# Recognizing an arginine-bearing loop on a nitroreductase

An arginine sits between a leucine and a glutamate in a short loop of the target, a nitroreductase from Bacillales. Its side chain offers a partner both a hydrocarbon stem and a charged tip that donates hydrogen bonds.

The target sequence: MKLIDQVIVPLSELQIDHHRPVSQKLVLELLNHAVWAPNHMLREPWRFIYVDRGEVDKLEWFSHHPAAHLIIVIKNSSNPMKQNENIAAAFCLIQNFQLLANERELGVNICVHKWMSDRQACAKLGVSEKETIVAVLELAYGVKHQGGRQRKLPNSLNWSLLSEG

The starting design, a helical minibinder of 91 residues: MSRAEAKKRLEKALIRLHNAVDESDAKGARRAAAEVKRLLRLVVGDPGVLRRADDQVERIRGLAGALPDKYTRQDAFEAVRAIRQILVDNQ

Predicted structure:
Amino acid sequence: MKLIDQVIVPLSELQIDHHRPVSQKLVLELLNHAVWAPNHMLREPWRFIYVDRGEVDKLEWFSHHPAAHLIIVIKNSSNPMKQNENIAAAFCLIQNFQLLANERELGVNICVHKWMSDRQACAKLGVSEKETIVAVLELAYGVKHQGGRQRKLPNSLNWSLLSEG
Amino acid sequence: MSRAEAKKRLEKALIRLHNAVDESDAKGARRAAAEVKRLLRLVVGDPGVLRRADDQVERIRGLAGALPDKYTRQDAFEAVRAIRQILVDNQ
């Protein structure tokens, strides 16, 4: 199977298997490999909060459609460059996780919403003011819809050569 | 304390341990490791499982003095993750 055929597909483009739960054990195993993302000085300025389906009913910000949610949290830095590095490293990790999950037929949707910066929501989720939620991953097993949308190659990339004035 | 309360405290101690490793804080790592060791005895019933988890705690304790070295930190992070995996595998 070519890598291009493994293009990440949003959860909304999968027929979700609602009878197949997502286990903490599997998620942790995938995370243990995903943390090999590029990061500065091999730091790990992140942590994860797993939310199973049974806890979603108590939370107003999460969809009931996925089998589980994984909250990706970083430590804040007062240095803006280090903060940007922490955010970038977290998204490298998220991409690794999604590819690893797809290998196990686990669908992943990466969600970024305004409520993630709301202090009341963060406090309820155990996320302090010294931390930031960078994304919530929605997790479910599923298969691609047959006859689904095929991604077309772009006509061109937006690129340029650096040139002397 | 109840086993449920011990589990919650253990999770917080593991977070402190991870953060101490990330910050190259040898004293903090040793303190958090000692707390993890104590709480593991309250949470884990099976002696073989407890021994495996405790081995990882002692691995971190042995690495604490060299945490400024990034590869030592990597080894310590792997040990913290191993403790979490052992707990999840045996809950």

That arginine is target R43, and its loop runs from M41 to P45. Every structure and every verdict on binding here comes from computation, not experiment. Each candidate carries mutations in the binder and is compared with the incumbent, the best design so far.

## The binder's first and fourth helices

The first candidate combines E23D in helix 1 with Q85H and D89L in helix 4. The starting design has no reliable placement on the target, so its residues have no assignable partners. The candidate ranks worse, and its own placement is too uncertain to show why.

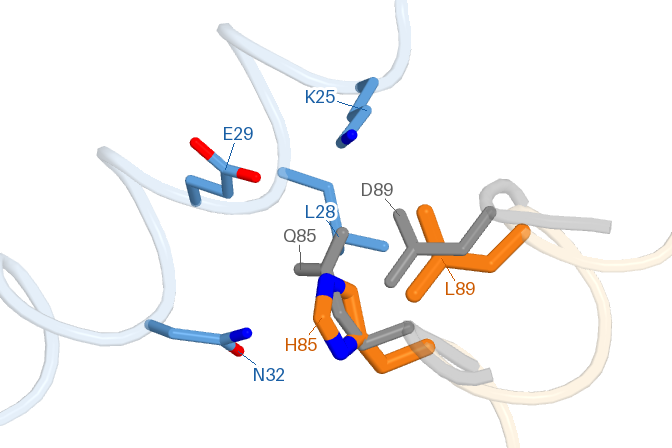
Q85H and D89L near target K25, L28, E29 and N32, with old side chains gray, new ones orange and target residues blue. Only one of the repeated predictions is pictured each time, with dashes for its possible hydrogen bonds; the description keeps to bonds found in a majority of the models.

Q74L, F77M and E78R together remove an amide and an aromatic ring from helix 4 and reverse a charge. This set scores below the start, again without a dependable binding geometry.

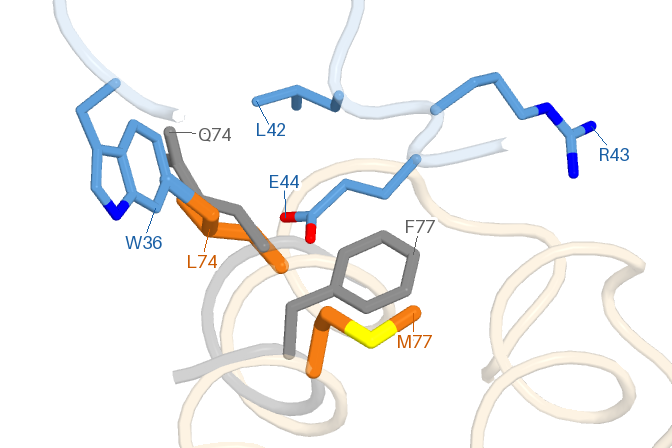
F77M and Q74L with target W36, L42, R43 and E44.

In helix 1, H18Y and D22E enlarge a ring and lengthen an acid. The pair is computed to be unfavorable, and its contacts remain unresolved.

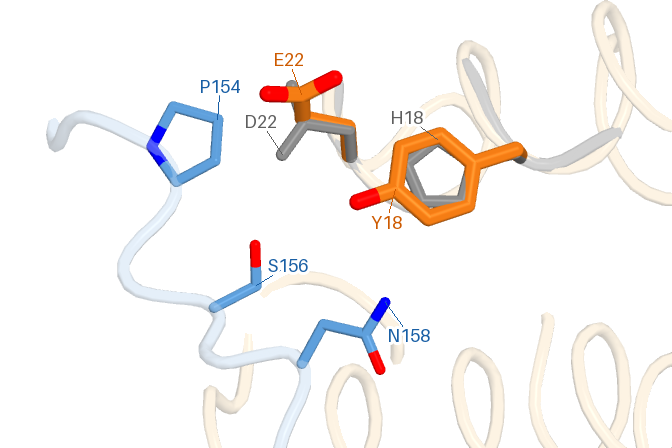
D22E and H18Y near target P154, S156 and N158, with the old binder overlaid on the new pose.

H18M and D22W put hydrophobic side chains at the same positions. The candidate ranks worse, with no trustworthy structure to explain it.

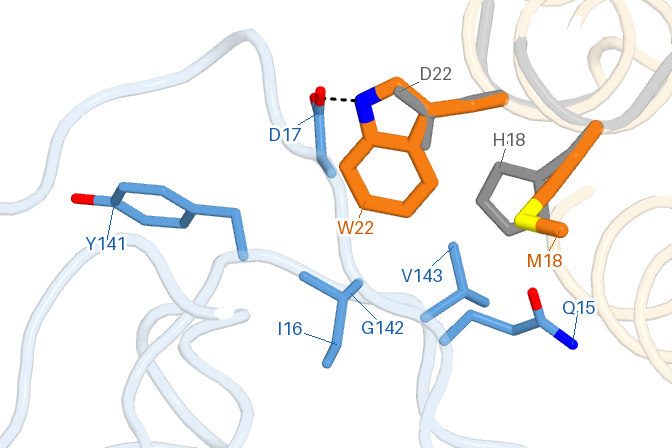
D22W and H18M near target Q15, I16, D17 and Y141, with the old binder overlaid on the new pose.

N19D adds an acid to helix 1, while Q74L and R84A make helix 4 less polar. The result scores below the starting design, and its position on the target stays uncertain.

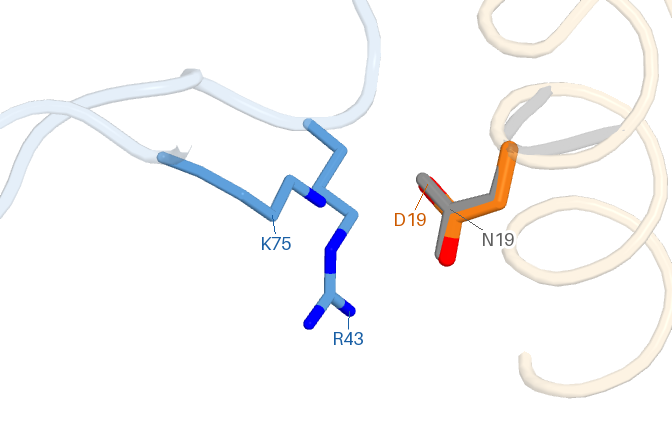
N19D near target R43 and K75, with the old binder superimposed on the new pose.

N19W in helix 1 and Q85M in helix 4 replace amides that have no established partners. The candidate ranks better and becomes the incumbent, now with a well-defined placement. Binder W19 lies against target P45, W46, R47 and K75 and hydrogen-bonds to target E131, while binder M85 rests on L28 and E29 of a target helix. An indole plausibly suits its site by combining a broad face with an NH donor, although either mutation could contribute to the gain.

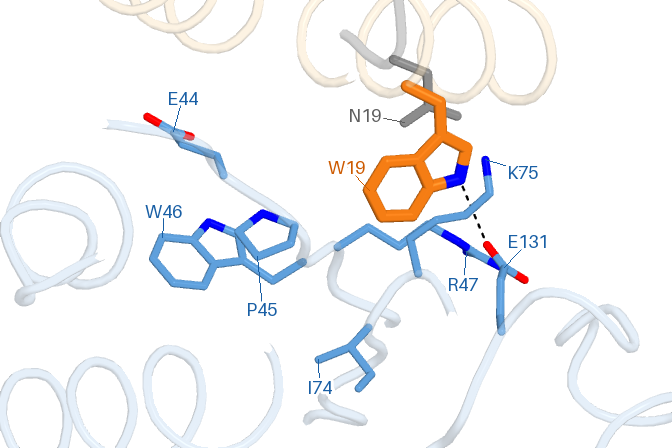
N19W among target P45, W46, R47, K75 and E131.

## Around the target's loop

D22N neutralizes a helix 1 aspartate that packs against target R43, forms a salt bridge with it and hydrogen-bonds to the backbone of target E44. The mutation ranks far better and is carried forward. Binder N22 hydrogen-bonds to target K75 and the backbone of target R43, and its own backbone also bonds to R43. Nearby, binder E23 settles against target K75 and binder S24 bonds to target R43, though binder R73 now lies near that like charge. The amide, both donor and acceptor, probably supports a network worth more than the lost ion pair.

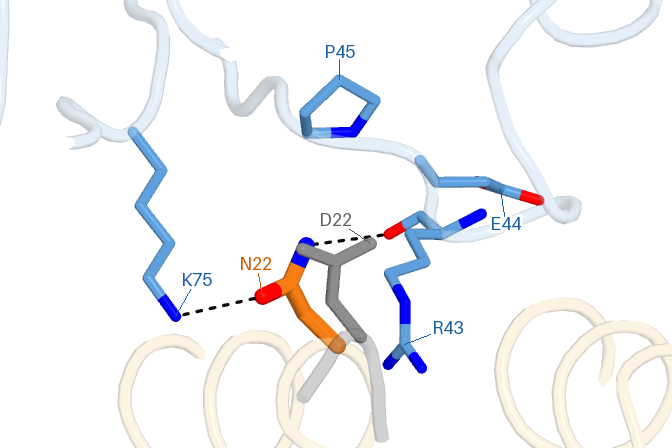
D22N with target R43, E44, P45 and K75.

The next candidate carries E23D, K70E and R84K. Binder E23 packs and pairs with target K75; in helix 4, K70 lies on target M41 and L42, and R84 grazes target L28. The combination is computed to be unfavorable. D23 keeps the salt bridge but loses the packing, E70 retains only target L42, and K84 stays marginal. Reduced packing by shorter side chains is a possible cause.

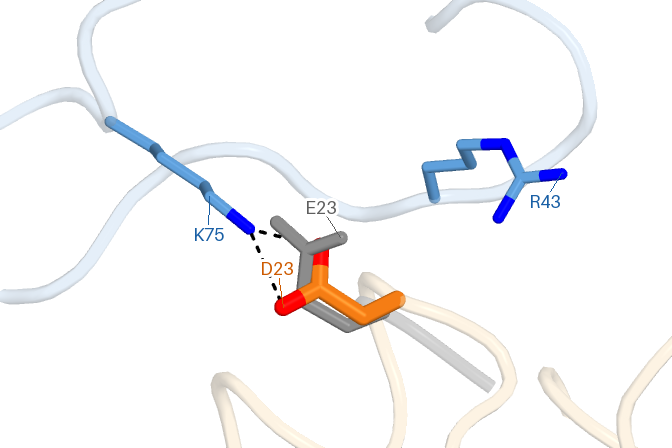
E23D beside target R43 and K75.

P68E changes a binder loop proline that has no lasting contact with the target. It scores below the incumbent. E68 merely brushes target R43, while binder N22 trades its bonds to target K75 and the R43 backbone for one to the target E44 backbone. Binder E23 also stops packing against target K75. The rigid proline may help hold the neighboring interface in register.

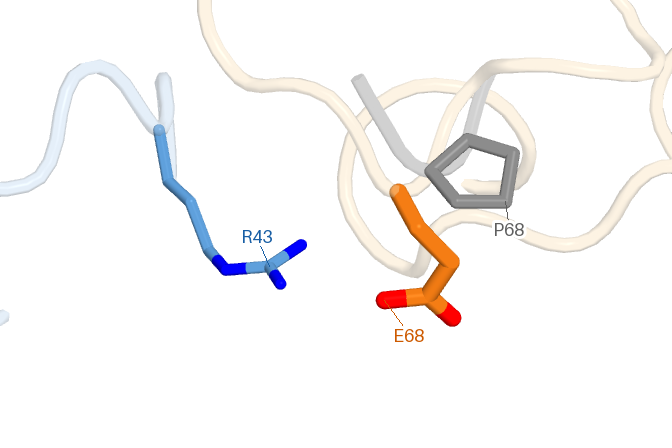
P68E beside target R43.

## Helix 4 and the flanks of the interface

F77P, V88I and Q91G alter helix 4 and the binder's tail. F77 lies against target R43 and E44, V88 meets target K25 and L28, and Q91 skims target Q24. The candidate ranks far worse and can no longer be placed reliably. Proline, which disrupts helical hydrogen bonding, is the likeliest culprit, but it is not tested alone.

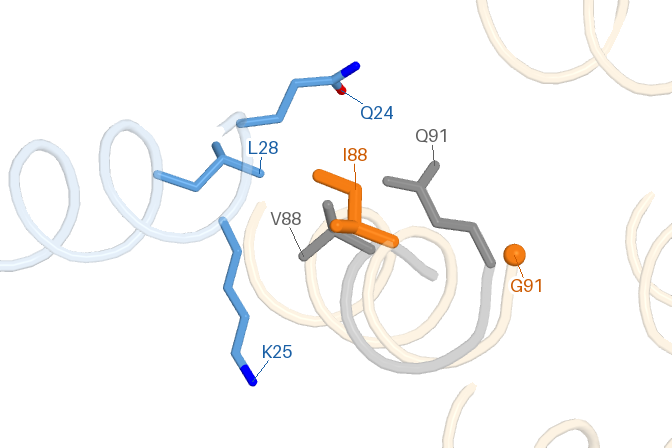
V88I and Q91G with target Q24, K25 and L28.

K27R exchanges one base for another in helix 2, at a position with no persistent target partner. It ranks about level with the incumbent and is not kept. The arginine finds no partner either, which likely explains the tie.

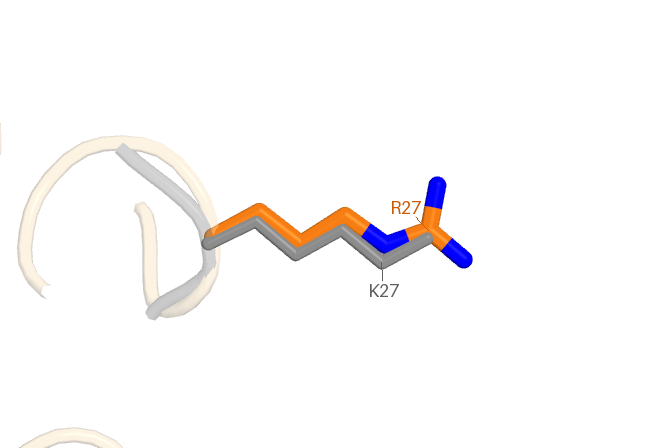
K27R, with no target residue close enough to draw.

F77Y, R81K and Q91N come next. Binder F77 covers target R43 and E44, R81 packs against target N32 and V35 while pairing with target E44, and Q91 just reaches target Q24. The set scores far below the incumbent. Y77 keeps the packing and adds a hydrogen bond to the target R43 backbone, K81 keeps the salt bridge but loses target V35, and N91 has no stable contact. Binder N22 also loses target K75, and binder Q74 loses target L42. These conservative changes may shift the fit, but their separate costs are unknown.

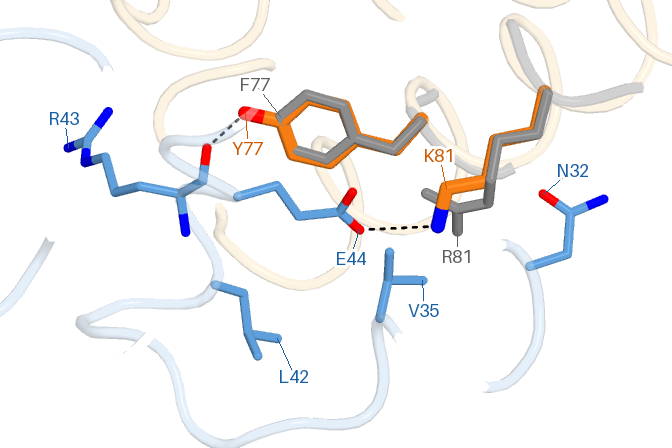
F77Y and R81K with target N32, V35, L42, R43 and E44.

I15D, Q74R and D89E span helices 1 and 4. Binder I15 rests on target R47, Q74 on target W36 and L42, and D89 forms a salt bridge with target K25. The candidate is computed to be favorable and takes over as incumbent. D15 adds a salt bridge to its packing with target R47, R74 keeps the glutamine's partners, and E89 packs against target K25 without the bridge. Binder W19 also gains target I74. The new ion pair may help, as may arginine's flat tip near a tryptophan, but no single mutation can be credited.

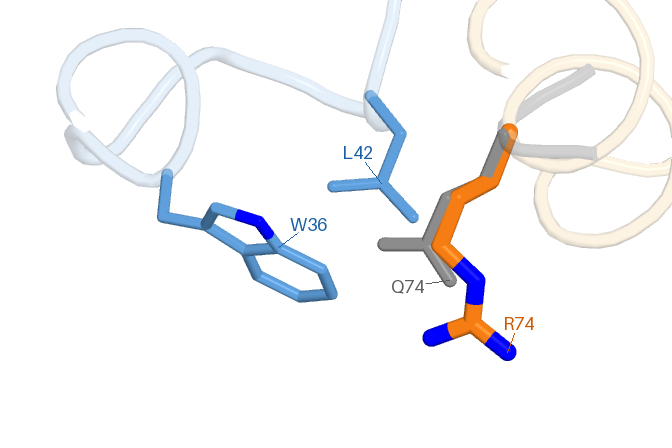
Q74R with target W36 and L42.

## Side chains facing the loop and strands

F77L puts a branched aliphatic group in place of the ring lying over target R43 and E44. It ranks far worse. L77 reaches only E44, which suggests that hydrophobicity alone is insufficient and that a flat ring against the target arginine matters.

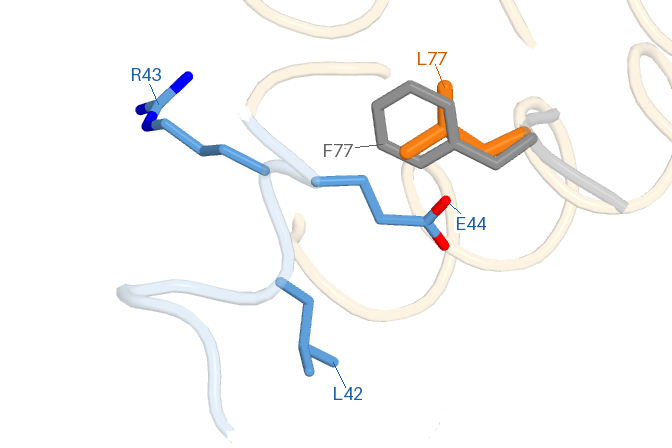
F77L with target L42, R43 and E44.

W19N restores the starting residue where the indole touches target P45, W46, R47, I74 and K75 and bonds to target E131. The reversion scores far below the incumbent. N19 offers only a hydrogen bond to target K75. This isolates the tryptophan's importance, which probably lies in filling the space between the target's loop and strands.

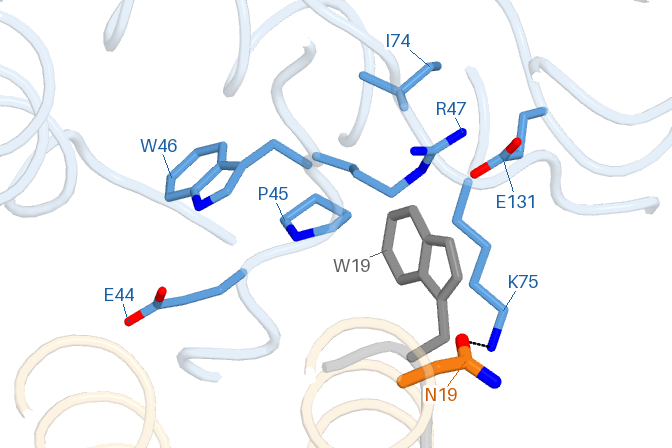
W19N among target P45, W46, R47, I74, K75 and E131.

R73Q removes a positive charge from helix 4 close to target R43. The old arginine also packs against that residue and hydrogen-bonds to the backbone of target M41. The mutation is computed to be strongly unfavorable. Q73 only grazes target L42; binder S24 loses its bond to target R43, and binder Y71 leaves target L42, although binder E78 gains target W36. The arginine's reach and backbone bond apparently outweigh any repulsion.

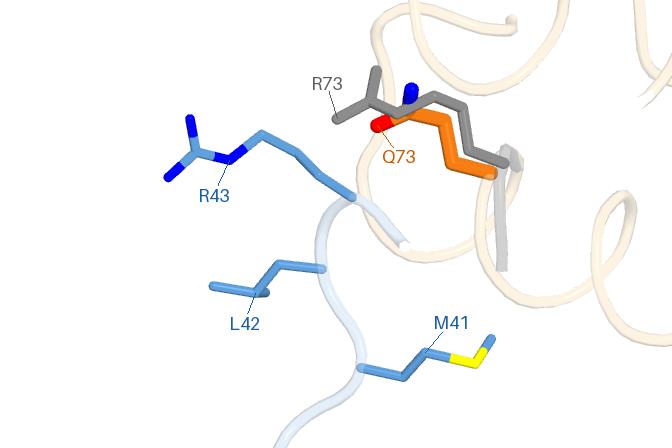
R73Q with target M41, L42 and R43.

W19D and R74Q replace the indole spanning the target's loop and strands and the arginine lying on target W36 and L42. The pair ranks far worse. D19 forms a salt bridge with target K75 as binder E23 loses its own, and Q74 retains only target W36. Binder D15 stops packing against target R47, and a bond from binder N22 moves from the backbone of target R43 to that of E44. Given the W19N result, losing the indole probably accounts for much of the decline.

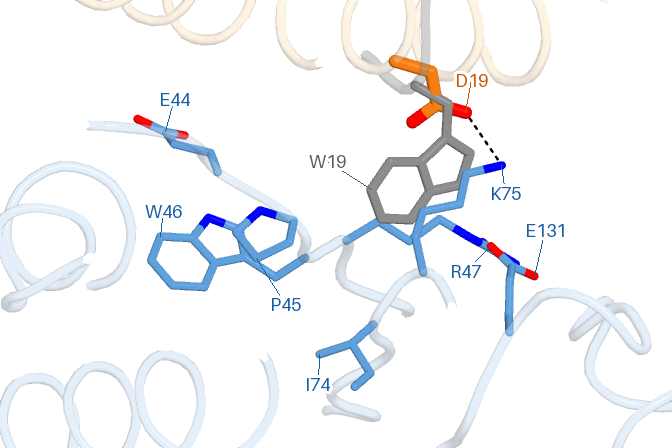
W19D among target P45, W46, R47, I74, K75 and E131.

## The interface as a whole

The best design carries I15D, N19W, D22N, Q74R, Q85M and D89E. It ranks far better than the start and has a confidently predicted interface.

Its sequence: MSRAEAKKRLEKALDRLHWAVNESDAKGARRAAAEVKRLLRLVVGDPGVLRRADDQVERIRGLAGALPDKYTRRDAFEAVRAIRMILVENQ

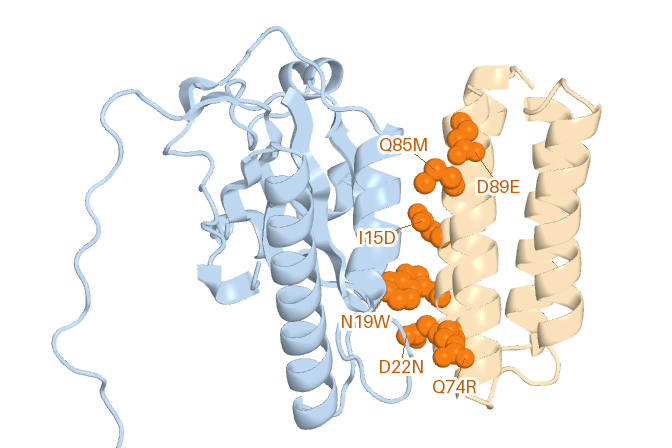
The final complex, with the target pale blue, the binder pale orange and side chains that differ from the start as orange spheres.

The predictions favor a binder that holds the target's M41 to P45 loop with helices 1 and 4. Single mutations give the firmest evidence: they support tryptophan at binder position 19, a neutral amide at 22, arginine at 73 reaching the target backbone, and phenylalanine at 77 over target R43 and E44.

Grouped mutations give weaker support to an acid at binder position 15 opposite target R47, glutamate at 23 opposite target K75, arginines at 74 and 81, and methionine at 85 against target L28 and E29.

For predicted binding, the changes to avoid are shrinking the side chains at 19, 73 or 77, returning the acid to 22, and replacing the loop proline at 68 with glutamate. Proline within helix 4 is also suspect. Charge matching alone is a poor guide near target R43, where the predictions favor close packing and hydrogen bonds to the loop's backbone.